# Mutating a nanobody against a Parvimonas zinc-ribbon protein

The target is a zinc-ribbon 15 domain-containing protein from Parvimonas.

Target sequence: MIIFYGSKVRSKKIGETKEECRCDHCNNTSIWTLYNDKRWFTLFFIPIFPFSSKKFLACPVCGWGIKVDDKNSDKIVPLVKLYDK

Starting nanobody (VHH), numbered sequentially rather than by an antibody scheme: EVQLVESGGGLVQPGGSLRLSCAASGFNFDDYRMSWVRQAPGKGLEWVAVIGADGGLIDYVDSVKGRFTISRDNAKKSLYLQMNSLRAEDTAVYYCARLPGIDSDGEEEPGVRGQGTLVTVSS

Predicted complex (target, then binder):
């Protein structure tokens, strides 16, 4: 019996900045998007459960992004509105 | 040696169609959000479309909704943009871009994009 297992990344837009932000890399001013990426364990290509997660605040124009972690969450979270489920 | 190579651009009349392709190498394409951005002559970069790592999470700038379709083939490590009902305002260099993803290590992730492919919509 052959068992297929692996992993797959699922991405979600979970929020956006409350106000427009200037990107230092492209100099465009835009609403930035907060993404949540999760890596899921798959069995027979079916996502079963997530085992890794990262959040990124990203400029939509040039793709420059900032990883959101414990070091900077207190500065970033107030700037962002989260979407409803 | 992350590389993104765009192709499929050219000259087309208004109302015409083009399909852009982007070949990715040097990274695990399946794990990253991808996007198309464009730069019209004398203008700044404009975001066009985004697609999630698994092919979901698709979104477009309002000016191309209903006309453009982003897609990806993770087996071929390729990103596509089907452009229909082209207008003169769509004339630009189109770039394939990789957004930050789960394997990004730093606090900041610079955007990665290719050299671009020119689309000219003119009579």
């Amino acid at each position: 019996m052959i068992i297929f297992y692996g992993s797959k990344v699922r991405s979600k837009k979970i929020g956006e900045t409350k106000e427009e932000c200037r990107c230092d890399h492209c100099n465009n001013t835009s609403i930035w998007t907060l993404y949540n990426d999760k890596r899921w364990f798959t069995l027979f290509f079916i996502p079963i459960f997530p085992f890794s997660s990262k959040k990124f605040l990203a400029c939509p124009v040039c793709g420059w992004g900032i990883k959101v972690d414990d070091k900077n969450s207190d500065k970033i979270v107030p700037l962002v509105k989260l979407y409803d489920k | 040696e992350v590389q993104l190579v765009e192709s499929g651009g050219g000259l087309v009349q208004p109302g015409g169609s083009l399909r852009l392709s982007c070949a990715a190498s040097g990274f695990n394409f399946d794990d990253y959000r991808m996007s198309w951005v464009r730069q019209a002559p004398g203008k700044g970069l404009e975001w066009v479309a985004v697609i999630g790592a698994d092919g979901g999470l698709i979104d477009y700038v309002d000016s191309v909704k209903g006309r453009f379709t982003i897609s990806r083939d993770n087996a071929k490590k390729s990103l596509y943009l089907q452009m229909n009902s082209l207008r003169a305002e769509d004339t630009a260099v189109y770039y394939c871009a990789r957004l930050p993803g789960i394997d990004s290590d730093g606090e900041e992730e610079p955007g990665v994009r290719g050299q671009g492919t020119l689309v000219t919509v003119s009579s």

All structures and binding changes here are computational predictions, not experimental observations.

## CDR2 and CDR3

What happens when D54G removes an acidic side chain from the nanobody's CDR2? It is predicted to destabilize the complex relative to the starting design, our first reference. D54 only grazes the target's V9 and R10, so its contacts do little to explain the loss, and the variant cannot be placed reliably on the target. The reference changes only when a variant improves on it, so D54 stays.

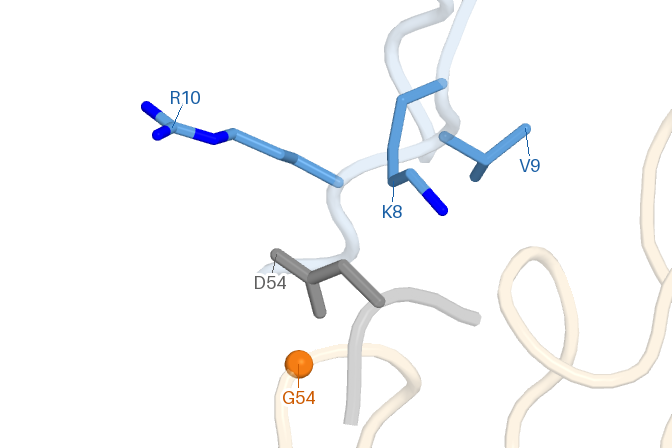
D54G beside target K8, V9 and R10, with the old side chain in gray, the new one in orange and the target in blue. The close-ups each come from a single predicted structure, whose polar contacts are dashed; a bond that most other predictions lack is treated as absent in the text.

How does L57I/I102P/E108Y, spanning CDR2 and CDR3, fare? This variant is also predicted to destabilize the complex. In the reference, L57 rests on target S11 and K12, and E108 on target W64. I102 nestles among target V9, D37, K38, R39, S52 and K54, with a backbone hydrogen bond to K54. Proline could distort that backbone, but with no dependable structure for the variant, no single mutation can be blamed.

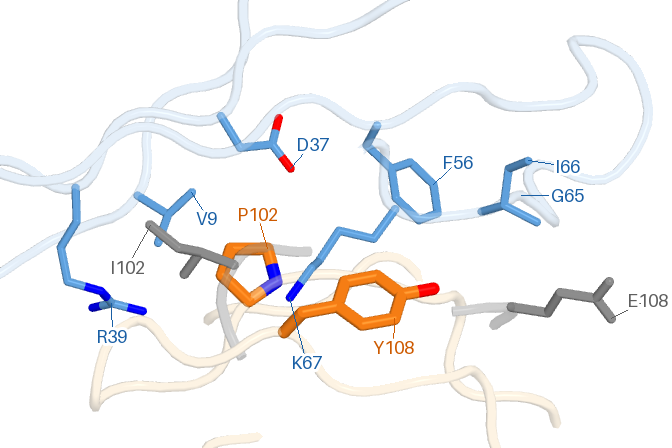
I102P and E108Y, with target V9, D37, R39, F56 and G65 to K67.

What about I102V alone? The prediction is again a less stable complex, with an uncertain binding arrangement. Valine keeps isoleucine's branched, hydrophobic character but has one carbon fewer, so it may fill the space between target V9, D37 and R39 less completely.

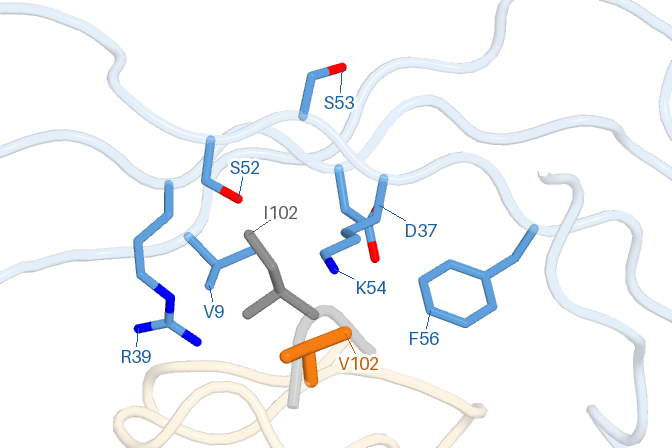
I102V among target V9, D37, R39 and S52 to K54.

What does L99M/E108R/P110T do in CDR3? It is predicted to stabilize the complex, and it becomes the reference. Where E108 lay against target W64 alone, R108 also reaches I66, plausibly using its long aliphatic stem. T110 keeps proline's contact with target W64, adds H25 and hydrogen-bonds to the backbone of C62, which proline has no donor for. M99 only brushes target C62 and G63, whereas leucine packed against G63.

Elsewhere, binder D54 gains packing and a salt bridge with target R10. The backbone bond to target K54 passes from I102 to G101, while I102 stops packing against K54 and S104 leaves target F56. Broader coverage around W64 is a likely source of the gain, though the three mutations share the credit.

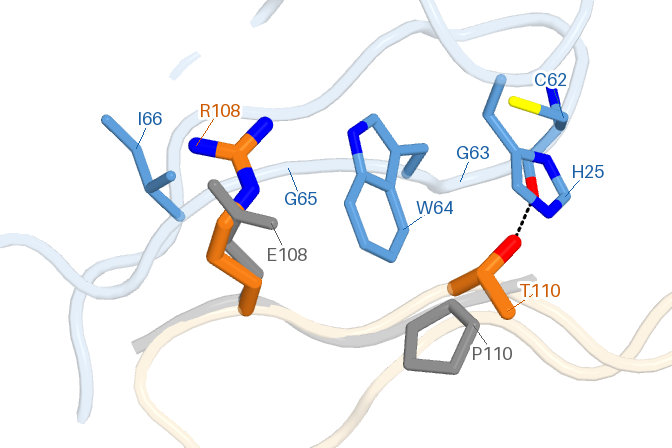
P110T and E108R, with target H25 and C62 to I66.

## Along the target's strands and loops

How does the complex respond to D31Q/R33Y/L57T in CDR1 and CDR2? The variant is predicted to destabilize it greatly. In the reference, D31 forms a salt bridge with target R39 and R33 forms one with target D37, while L57 covers target S11, K12, K13 and Y35. No trustworthy structure emerges for the variant, but losing both charges while shrinking a hydrophobic side chain is a reasonable explanation.

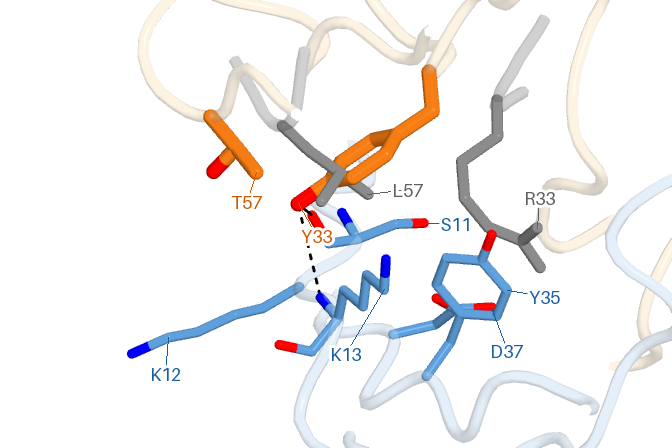
R33Y and L57T near target S11, K12, K13, Y35 and D37.

And G52L/E109Y/T110P? A large destabilization is predicted. L52 packs against target S11 and Y35, where glycine hardly reached S11, but binder L57 loses those same partners. E109 had rested on target F56 and paired backbone to backbone with G65; Y109 merely skims G63 and W64. Restoring proline at 110 gives up the hydrogen bond to target C62 and the packing on W64, leaving a faint touch on H25. This stretch of CDR3 appears to loosen, although the mutations' effects cannot be separated.

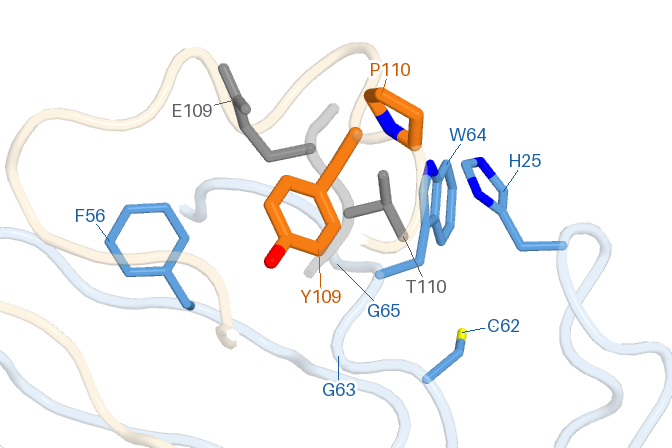
E109Y and T110P, with target H25, F56 and C62 to G65.

What if D54N swaps the CDR2 acid for an amide? That is predicted to destabilize the complex strongly. D54 packs against target R10 and forms a salt bridge with it, whereas N54 scarcely meets it. Binder L57 also loses target K13 and Y35, and new hydrogen bonds from R33 and I102 evidently do not compensate. Since the two side chains are nearly the same size, charge is the likely difference.

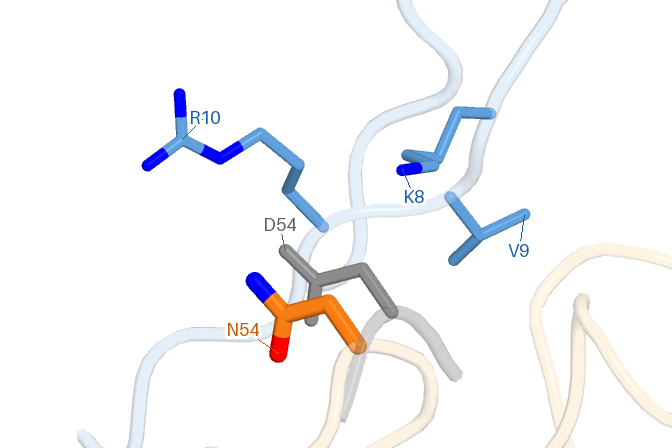
D54N next to target K8, V9 and R10.

What comes of G111K, toward the end of CDR3? The complex is predicted to be less stable. G111 makes a backbone-to-backbone hydrogen bond with target C62. Lysine still bonds to that backbone and adds packing on C62, but the nanobody's framework residues V37 and L45 both lose target V61. A long side chain here may hold the target's loop away from the hydrophobic framework.

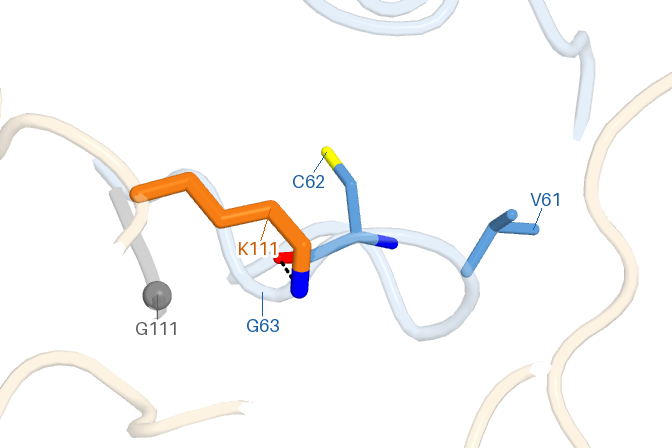
G111K beside target V61, C62 and G63.

## Around target K54 and W64

How does S104G, in the middle of CDR3, compare? It is predicted to stabilize the complex and is carried into the reference. S104 hydrogen-bonds to target K54 through both its backbone and its side chain, and glycine keeps only the backbone bond. The contacts therefore do not explain the gain. Glycine may let the loop adopt a more comfortable backbone conformation.

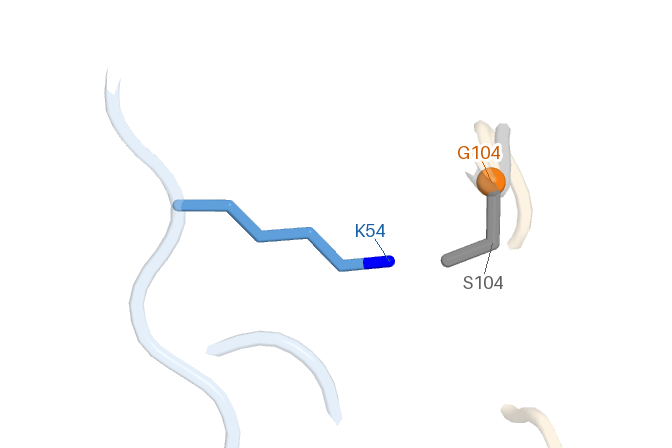
S104G with target K54.

What is the effect of A53Q/R108E/E109Y? Together, these mutations are predicted to destabilize the complex. Q53 keeps alanine's contact with target V9 and adds R10 packing and hydrogen bonds to S11. E108, however, no longer reaches target I66. Y109 retains target F56 and G65 and picks up K67 and W64, but forfeits the salt bridge that E109 makes with K54 in this reference.

Binder R33 also loses its salt bridge to target D37, L57 loses K12 and Y35, and binder E107 comes close to the like-charged target D69. The poorer charge pairing may outweigh the added contacts.

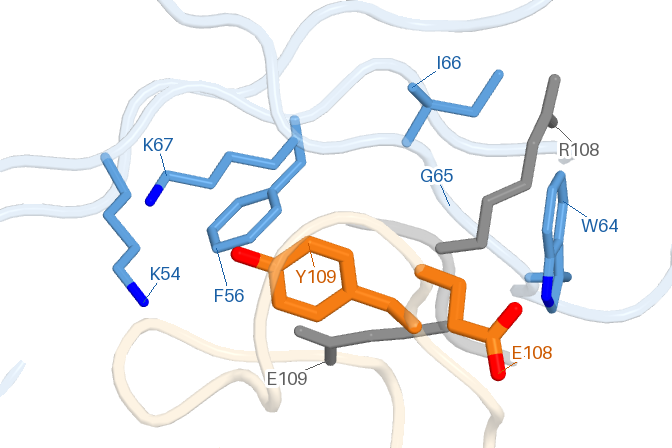
E109Y and R108E, with target K54, F56 and W64 to K67.

Where does T110H leave things? Predicted stability is essentially unchanged, and the reference keeps threonine. Histidine packs against target H25 and W64 just as threonine does, but lacks the hydrogen bond to the C62 backbone. Either that bond contributes little or the ring's packing makes up for it.

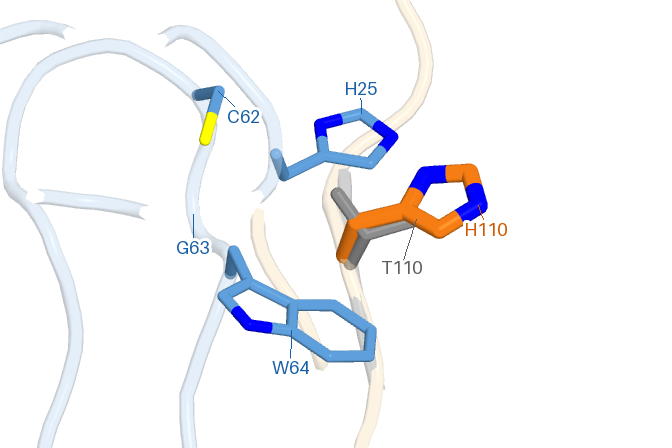
T110H among target H25, C62, G63 and W64.

What happens when G101M adds a side chain to CDR3? The mutation is predicted to destabilize the complex severely. Glycine's backbone bond to target K54 disappears, and methionine offers only a glancing contact with R39. Neighboring I102 shifts from target K38 and R39 toward K54, F56 and K67, and binder A53 leaves target V9. The loop seems unable to house methionine without rearranging.

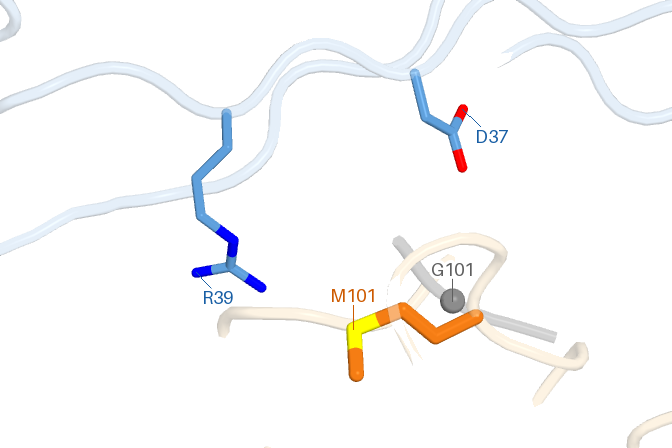
G101M near target D37 and R39.

## The strands carrying target R10, Y35 and D37

How does D54N behave in the current reference, with G104 in place? It is again predicted to destabilize the complex, though less sharply than before. Here D54 is modelled as packing against target R10 without a salt bridge. Asparagine all but loses that contact, and binder A53 loses target V9, although R33 gains a hydrogen bond to S11. A negative charge may help near this arginine even without a close ion pair.

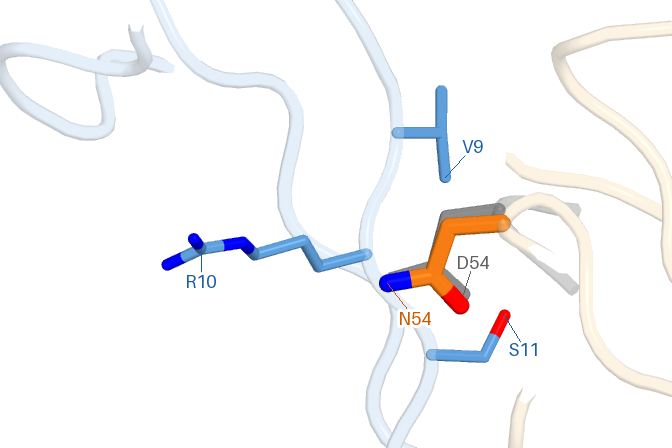
D54N with target V9, R10 and S11.

What does V50L do at the start of CDR2? The prediction is a more stable complex, so L50 joins the reference. Valine hardly reaches target Y35, while the longer leucine packs against it, and no other contacts change. The extra carbon probably fills a small gap beside the aromatic ring.

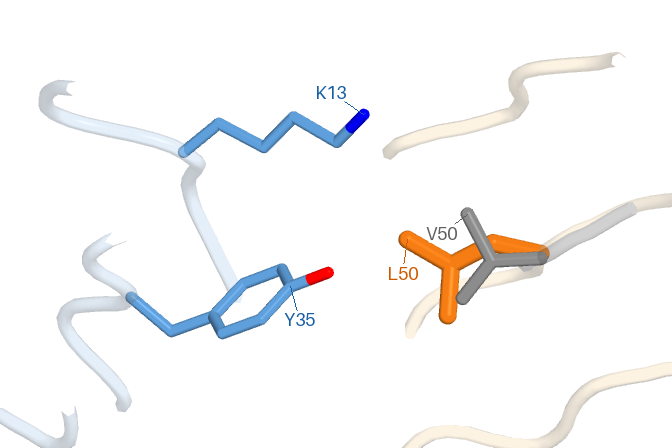
V50L beside target K13 and Y35.

And a leucine in CDR1, through R33L? This is predicted to destabilize the complex by a wide margin. Leucine preserves arginine's packing on target S11 and Y35 but cannot form the salt bridge to D37. CDR3 changes too: M99 gains target G63, but R108 loses I66, E109 loses F56 and T110 loses its bond to C62. Packing alone appears insufficient at position 33.

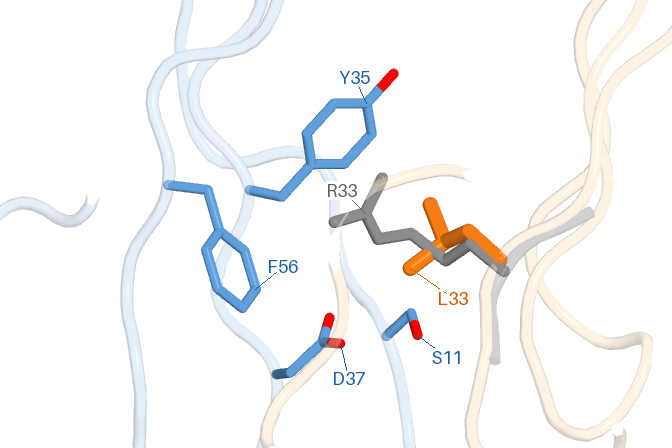
R33L with target S11, Y35, D37 and F56.

How does I102H fare in CDR3? It is predicted to destabilize the complex greatly. Histidine keeps most of isoleucine's neighbors, trades target K38 for K54, and hydrogen-bonds to S52 and K54. Meanwhile, binder G101 loses its bond to K54, and E109 loses both its K54 salt bridge and its F56 packing. A flat, polar ring probably fits this site less well than a branched hydrocarbon and disturbs the surrounding loop.

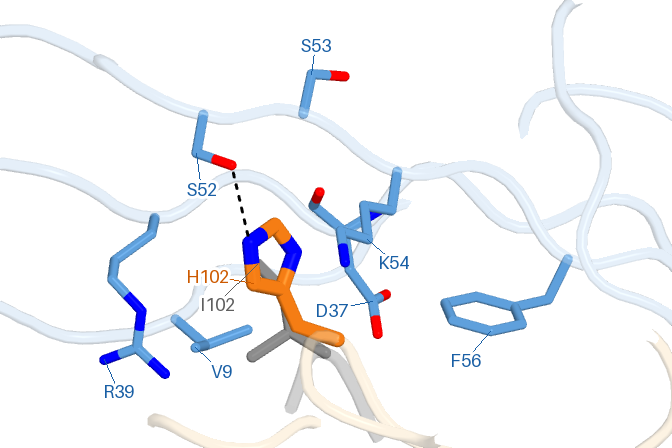
I102H among target V9, D37, R39, S52 to K54 and F56.

## The whole interface

The best design carries V50L/L99M/S104G/E108R/P110T. It is predicted to form a far more stable complex than the starting nanobody, and its interface is modelled with confidence.

Final sequence: EVQLVESGGGLVQPGGSLRLSCAASGFNFDDYRMSWVRQAPGKGLEWVALIGADGGLIDYVDSVKGRFTISRDNAKKSLYLQMNSLRAEDTAVYYCARMPGIDGDGERETGVRGQGTLVTVSS

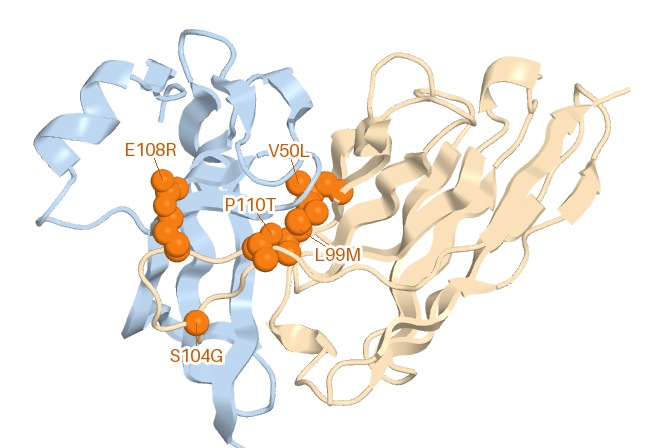
The final complex, with the target in pale blue, the nanobody in pale orange and side chains that differ from the start as orange spheres.

The predictions favor a binder that matches the charges on this target's strands. The best evidence is for arginine at binder position 33, facing target D37, and aspartate at 54, facing R10. Binder D31 and D103 also pair with target R39, D59 with K13 and E109 with K54, though none of these is tested alone.

They also favor aliphatic side chains of closely matched size: leucine at 50 against target Y35, and isoleucine at 102 among V9, D37 and R39. Binder L57 covers target S11 to K13, and framework V37, L45 and W47 gather around target V61. In CDR3, glycine is preferred at 101, 104 and 111, where the backbone bonds to target K54 or C62. Arginine at 108, with threonine or histidine at 110, covers the patch around target W64.

The changes to avoid are neutralizing binder positions 33 or 54, putting long side chains at 101 or 111, and making 102 smaller or polar. Added contacts tend to be unfavorable in these predictions when they displace existing ones elsewhere in the interface.